# Mutating a helical minibinder against a DUF4253 domain

The binder covered a largely helical surface on a DUF4253 domain-containing protein from Xanthomonadaceae. The patch combined lysine and arginine side chains with a group of nonpolar and aromatic residues, bordered by loops. A 76-residue minibinder lay across it with two helices.

Target sequence: MEVSKSRAALLREIFAQGFRTPDWRHKEPPPVVSAEMFFADNDDNECIAVNLDDHPGVDFFRSKLADIAAKPEVAAVLVNIYDLDPVIYGGWPYAENVHILTSAPEEIVQDWAAELHSDGAAEGWPYGEPRQHPQAVDGQRWWWLSWD

Starting binder: MSKELREFLDKVALILYQIQSSLAYELMLYDKKEADGTITEEEQKRYQELEEIEDEHIEVSDAYFKEVKKLKEENN

Predicted starting complex, target first:
């Protein structure tokens, strides 16, 4: 019940952003949620970065992204929801990208991307800006991480 | 498992998903009203009723997917 309550709360947020059908990913900017919400009681070891060799599991990503989100120079860490098809069959939403809002210099962001086994970080919104997100202020930049 | 059974289970899964999305849509409207302080007493009552329905839906969905998982493991 507790795991299912967290999953229901995550889906409520995703659907609140207007994404209610399983085939939306080709038509609209994807929903974004906080890393805290995405990983709350999430027990799907393949909910993110599924194509990694020797995949480190969901606990690794939950812990590393929480550590990044707690840094004073990080204003937000958002998980970009790529695929809802697993949800139809009782699974968890799948994510392929993460966005980090930070004033940290590029070299530090690239260190975070390397620690996460990402392909590297790119500034901005290479595959489209989400419908909602915090606005960057005072030296903050949005960074995009992917696990292609 | 037979093709017919698999197709039936897929249709039930889709119905459960559609019910969940409809509950989420109406619940998020009340989430907003509660957060901004505009929710009425009558709306609070409906909100509680929907949360109870969501709890029942979660229970049914969990049981359903647990059984589907068993069937898939037995039949590869």
């Amino acid at each position: 019940m507790e795991v299912s309550k967290s999953r229901a709360a995550l889906l409520r947020e995703i659907f609140a952003q207007g994404f209610r059908t399983p085939d939306w990913r080709h038509k609209e900017p994807p929903p974004v949620v906080s890393a805290e919400m995405f990983f709350a009681d999430n027990d799907d070891n393949e909910c993110i970065a599924v194509n990694l060799d020797d995949h480190p599991g969901v606990d690794f990503f939950r812990s590393k992204l929480a550590d990044i989100a707690a840094k004073p120079e990080v204003a937000a860490v958002l998980v970009n929801i790529y695929d809802l098809d697993p949800v139809i069959y009782g699974g968890w939403p799948y994510a392929e990208n993460v966005h980090i809002l930070t004033s940290a210099p590029e070299e530090i962001v690239q260190d975070w991307a390397a620690e996460l086994h990402s392909d590297g970080a790119a500034e901005g919104w290479p595959y489209g800006e989400p419908r909602q997100h915090p606005q960057a202020v005072d030296g903050q930049r949005w960074w995009w991480l992917s696990w292609d | 498992m037979s093709k017919e059974l698999r197709e039936f289970l897929d249709k039930v899964a889709l119905i459960l998903y559609q019910i969940q999305s409809s509950l989420a849509y109406e619940l998020m409207l009340y989430d907003k009203k509660e957060a901004d302080g505009t929710i009425t007493e009558e709306e609070q009552k409906r909100y509680q009723e929907l949360e109870e329905i969501e709890d029942e839906h979660i229970e049914v969905s969990d049981a359903y997917f647990k059984e589907v998982k068993k069937l898939k493991e037995e039949n590869n």

All structures and outcomes here were computed, with each verdict resting on a structure prediction model's score for the interface rather than on an experiment. Each step mutated the best design so far, called the reference, and was compared with it. Mutations were carried forward only when they produced a new reference.

## Step 1: D31L and F65Y

Changing D to L at position 31 and F to Y at position 65 gave a binder predicted to bind far more weakly. On the first helix, D31 had formed a salt bridge with the target's R12. On the second, F65 had rested against target Y89 and G90. The variant could not be placed reliably. Leucine's inability to pair with arginine was a plausible cause, but tyrosine's added hydroxyl could not be excluded.

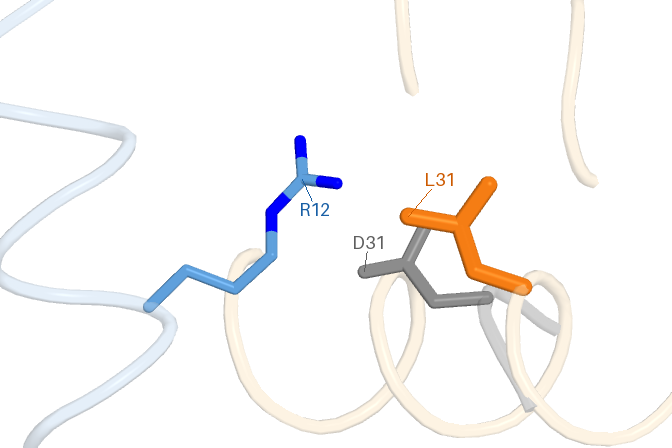
D31L overlaid on the reference pose near target R12, with the old side chain gray, the new one orange and target residues blue. Only one of the repeated predictions is pictured each time, with dashes for its possible hydrogen bonds; the description keeps to bonds found in a majority of the models.

## Step 2: E54Q

The single mutation of E to Q at position 54 was far inferior by the score. E54, on the second helix, had made another salt bridge to target R12, and the variant had no dependable binding position. Glutamine keeps nearly the same shape without the charge, so charge pairing appeared important in this design.

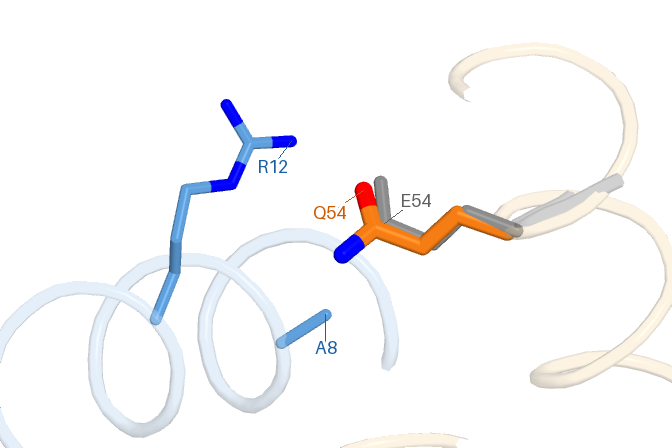
E54Q overlaid on the reference pose, beside target A8 and R12.

## Step 3: S22W

With S to W at position 22, predicted binding stayed about the same. The serine, on the first helix, had only grazed target R20, and tryptophan made no consistent contact. The large ring apparently found nothing useful to cover.

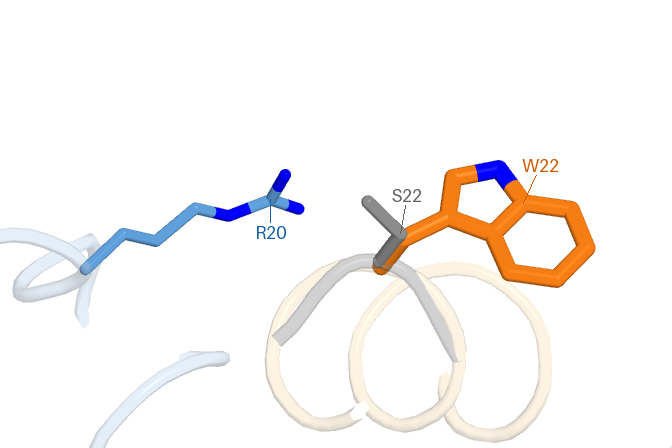
S22W shown with target R20.

## Step 4: Y17Q and E59R

The combination of Y to Q at position 17 and E to R at position 59 was predicted to bind more weakly. Y17, on the first helix, had contacted target F15, R20, P22, V87 and I88 and hydrogen bonded to the R20 backbone. E59, on the second, had leaned on target M1. The variant's placement was uncertain. Losing the well-surrounded ring was the likelier cause, although the mutations were not separated.

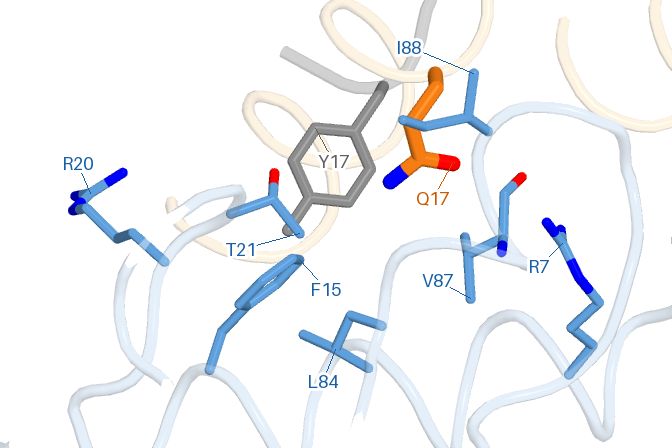
Y17Q among target F15, R20, V87 and I88.

## Step 5: M28I and E59V

Replacing M with I at position 28 and E with V at position 59 left the score essentially level. On the first helix, I28 extended methionine's contact with target A16 to R12 and F15, while V59 lost steady contact with M1. Binder D10 and Y25 picked up target Y89 and F15, respectively, and binder A24 lost R12. The rearranged packing brought no net advantage.

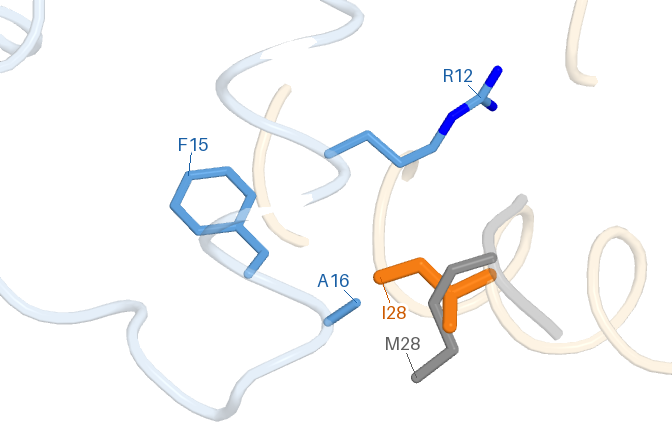
M28I beside target R12, F15 and A16.

## Step 6: E54K and F65T

A variant with E to K at position 54 and F to T at position 65 proved far inferior by the score. Lysine put a positive charge where glutamate had paired with target R12, and threonine removed the ring that had met Y89 and G90. No reliable complex emerged, and either repulsion or lost packing could have contributed.

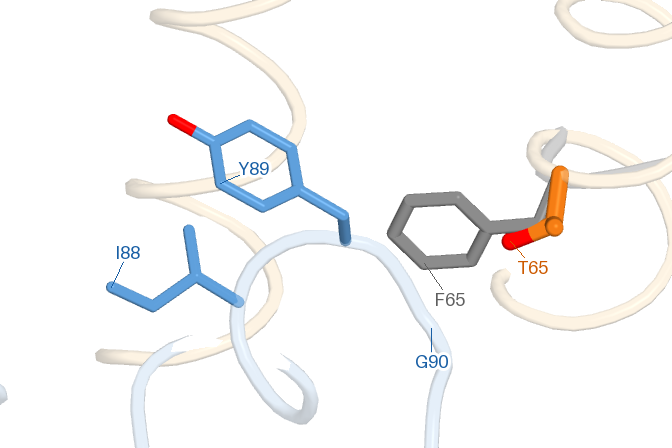
F65T overlaid on the reference pose, near target I88, Y89 and G90.

## Step 7: Y17R and E54Q

Mutating Y to R at position 17 along with E to Q at position 54 gave much weaker predicted binding. The binder gave up both its tyrosine among the target's nonpolar residues and a salt bridge to R12, and its position became uncertain. Because E54Q alone had been very costly, arginine's own effect remained unknown.

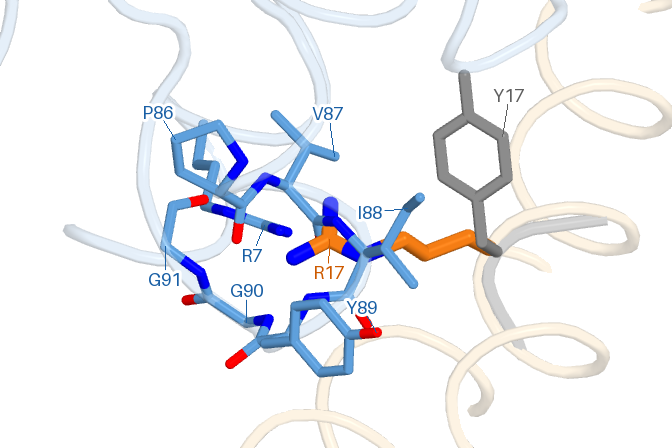
Y17R overlaid on the reference pose, near target R7, V87, I88 and Y89.

## Step 8: Y17Q and Q20F

Together, Y to Q at position 17 and Q to F at position 20 were inferior by the score. Binder Q20, about a helical turn from Y17, had only brushed target R7, A8, L11 and F15. New contacts could not be assigned with confidence. The shared decline with step 4 pointed toward Y17Q, and a ring at position 20 did not rescue the design.

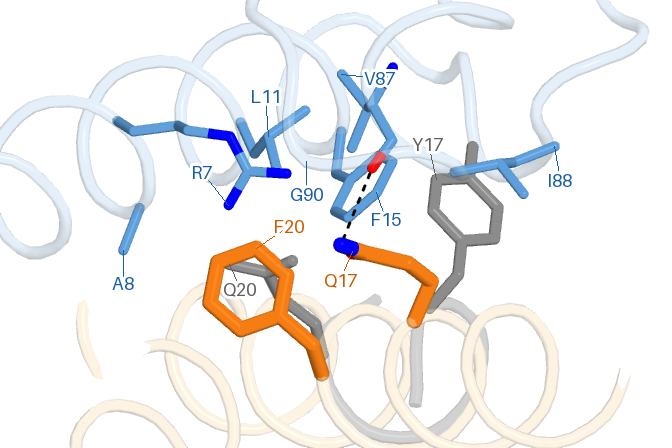
Y17Q and Q20F with target R7, L11, F15, V87 and I88.

## Step 9: Q20L and D62E

Predicted binding was comparable to the reference after Q to L at position 20 and D to E at position 62. Leucine settled against target L11 and F15, which glutamine had scarcely reached. On the second helix, the longer E62 preserved a hydrogen bond to target S4. The added nonpolar contact was chemically reasonable, yet the pair offered no gain.

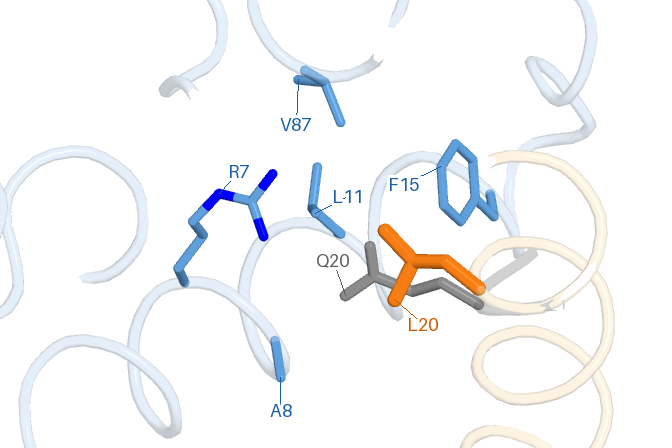
Q20L beside target R7, L11 and F15.

## Step 10: D55Q

The mutation of D to Q at position 55 made no appreciable difference to the score. This second-helix residue traded a salt bridge with target K5 for glancing contacts with M1 and K5, and binder Y17 lost its hydrogen bond to the target's R20 backbone. Neither interaction seemed essential.

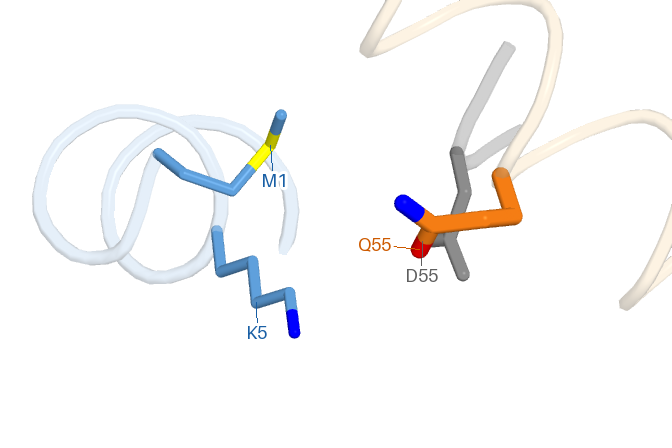
D55Q near target M1 and K5.

## Step 11: M28L

A binder carrying M to L at position 28 was predicted to bind about as tightly as the reference. Leucine retained target A16 and added contact with R12. As in step 5, the site appeared to accept another nonpolar side chain of similar size.

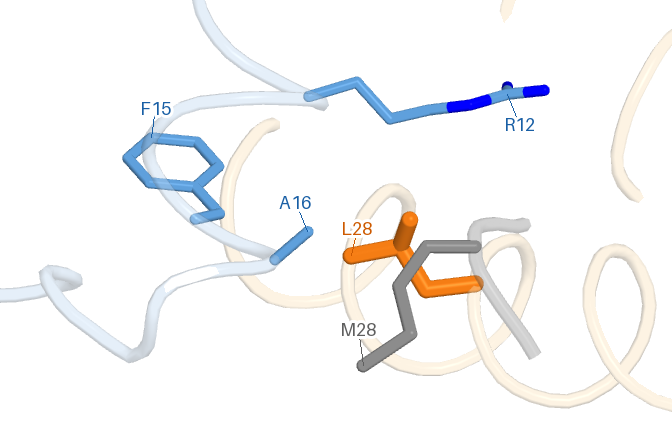
M28L with target R12, F15 and A16.

## Step 12: D10L and L27P

Introducing D to L at position 10 and L to P at position 27 made the design far inferior by the score. Binder D10 had been at the fringe of target Y89, whereas L27 had lain against R12. The model found no convincing arrangement for the variant. Proline lacks a backbone amide hydrogen and probably disturbed the first helix, though its effect was not isolated.

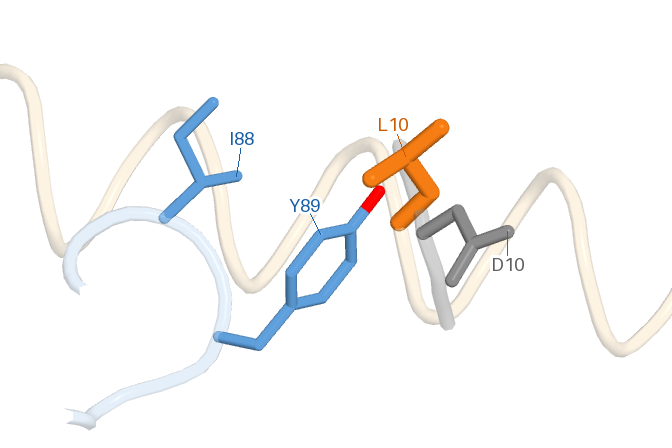
D10L overlaid on the reference pose, near target I88 and Y89.

## Step 13: S21E and F65H

With S to E at position 21 and F to H at position 65, the binder was predicted to bind more tightly and became the reference. On the first helix, E21 kept serine's contact with target F15 and also reached R20. H65 stayed against Y89 and G90 with a smaller, more polar ring. Binder M28 gained target F15, while Y17 lost its backbone hydrogen bond. Greater reach at position 21 may have helped, but the credit belonged to the pair.

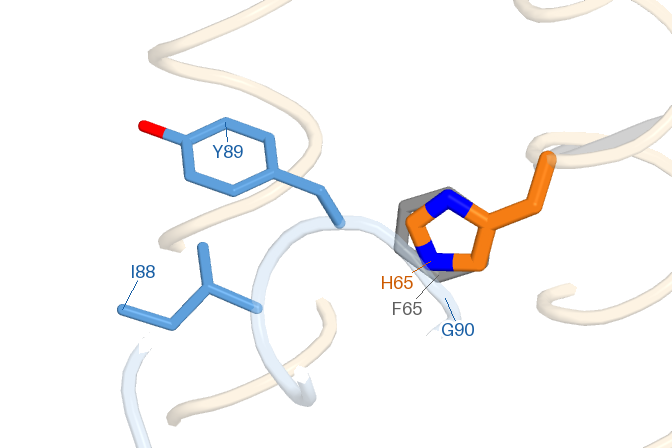
F65H against target I88, Y89 and G90.

## Step 14: E21D and D55E

Exchanging E for D at position 21 and D for E at position 55 led to far weaker predicted binding. D21 still touched target F15 and now formed a salt bridge with R20. Position 55 only skimmed K5 both before and after, and binder M28 lost target F15. These contacts did not explain so large a decline, although aspartate's lower helix propensity might have contributed.

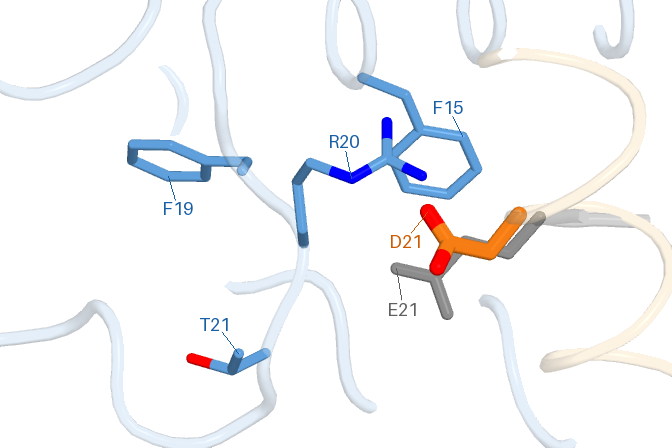
E21D near target F15, F19 and R20.

## Step 15: D55S and H65W

The pairing of D to S at position 55 with H to W at position 65 was far inferior by the score. Serine lost the marginal contact with target K5, while tryptophan still met Y89 and G90. Binder Q20 gained target L11, Y25 gained F15, and M28 lost F15. The bulkier ring may have fitted poorly, but the contacts revealed no clear cause.

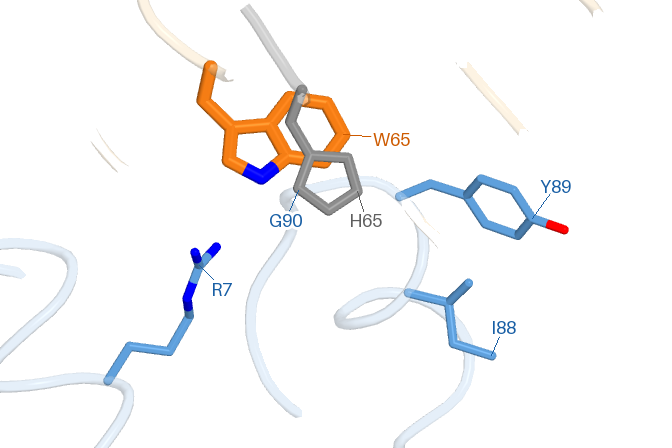
H65W with target R7, I88, Y89 and G90.

## Step 16: E21L

Substituting E with L at position 21 was superior by the score, and this variant became the reference. Glutamate had contacted target F15 and R20, whereas leucine lay against L11 and F15. Binder Q20 and A24 also gained target L11, and Y25 gained F15 as Y17 lost it. This single mutation suggested that the L11 and F15 surface suited a nonpolar partner, which could cover it without burying a charge.

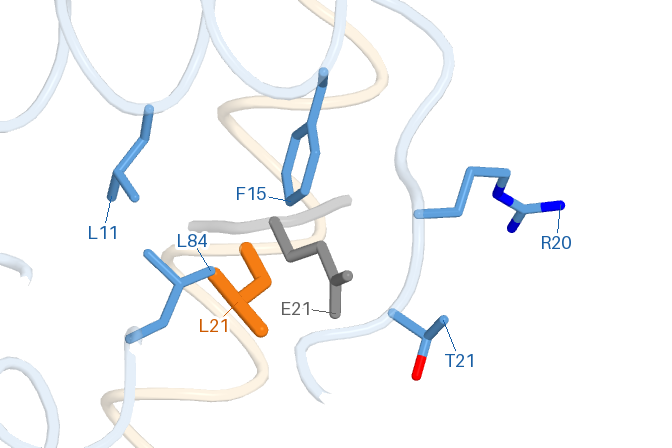
E21L among target L11, F15, R20 and L84.

## Step 17: E54G

After E to G at position 54, the binder was predicted to bind much more weakly. Glycine removed the side chain that had paired with target R12, and no trustworthy complex was obtained. The loss echoed step 2, with the added possibility that glycine's flexibility loosened the second helix.

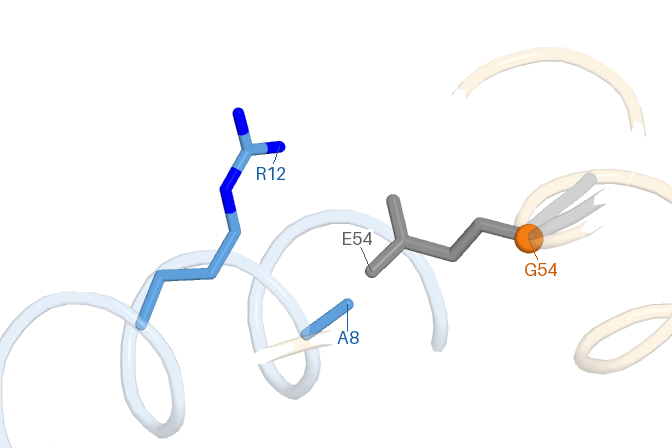
E54G overlaid on the reference pose, beside target A8 and R12.

## Step 18: Q20E

The mutation of Q to E at position 20 gave tighter predicted binding and was carried forward. Glutamate kept glutamine's contact with target L11 and added a salt bridge to R7. Binder Y17 gained target L84, and L21 gained P22. The side chain probably served two purposes, with its carbon stem against leucine and its charged tip beside arginine.

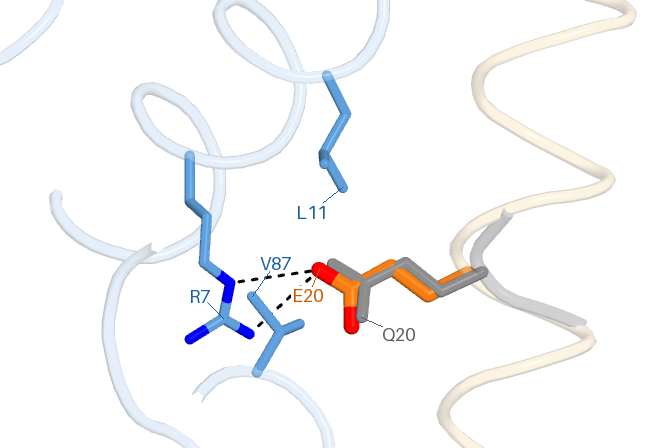
Q20E with target R7, L11 and V87.

## Step 19: I53Q and E54Q

Combining I to Q at position 53 with E to Q at position 54 was superior by the score and set a new reference. Position 53, on the second helix, made no lasting target contact in either form. Q54 replaced the salt bridge to target R12 with a hydrogen bond.

The same E54Q mutation had been very costly in step 2. Here it came with Q53 and a reference already holding E20, L21 and H65, any of which might have made the charge dispensable. The contacts did not explain the gain, and neither mutation could be credited alone.

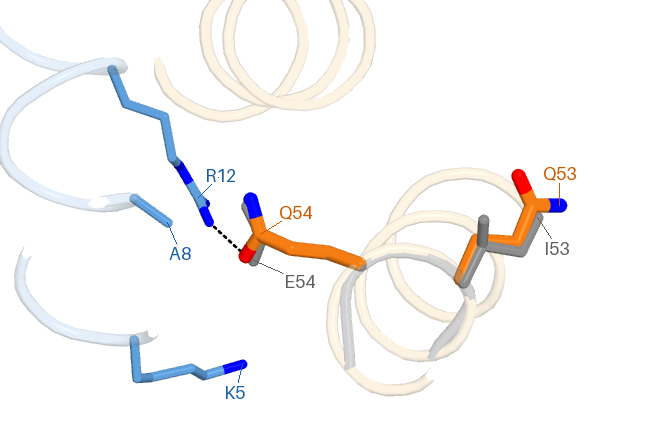
I53Q and E54Q near target K5, A8 and R12.

## The resulting design

The design from step 19 was the best overall. It carried Q20E, S21L, I53Q, E54Q and F65H, had a confidently modelled interface, and was predicted to bind far more tightly than the starting binder.

Final binder: MSKELREFLDKVALILYQIELSLAYELMLYDKKEADGTITEEEQKRYQELEEQQDEHIEVSDAYHKEVKKLKEENN

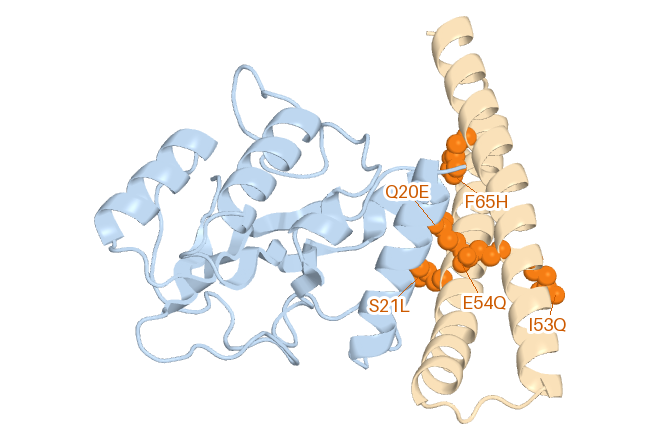
The final complex, with the target pale blue, the binder pale orange and side chains differing from the start as orange spheres.

## What the predictions favored on this target

On the first helix, the predictions favored nonpolar coverage. Binder Y17 met target L84, V87 and I88, while L21, A24, Y25 and M28 gathered around F15, with L21 and A24 also covering L11. Leucine outperformed glutamate at position 21, and position 28 tolerated methionine, leucine or isoleucine.

The target's basic residues favored acidic or hydrogen-bonding partners. Glutamate at binder position 20 paired with target R7. In the final model, target R12 formed salt bridges with binder D31 and E51 and a hydrogen bond with Q54, while target K5 paired with E51 and D55. Position 54 favored a side chain able to engage R12, although glutamine succeeded only in the final combination. Farther along the second helix, D62 hydrogen bonded to target S4, and the modest ring of H65 covered Y89 and G90.

The predictions argued most directly against glycine at position 54 or neutralizing that position in the starting design. Less certainly, because these mutations came in pairs, they discouraged replacing Y17 or D31, or introducing aspartate at 21, proline at 27, lysine at 54, or tyrosine, threonine or tryptophan at 65. Extra contacts alone did not ensure tighter predicted binding, and a mutation's value depended on the design around it.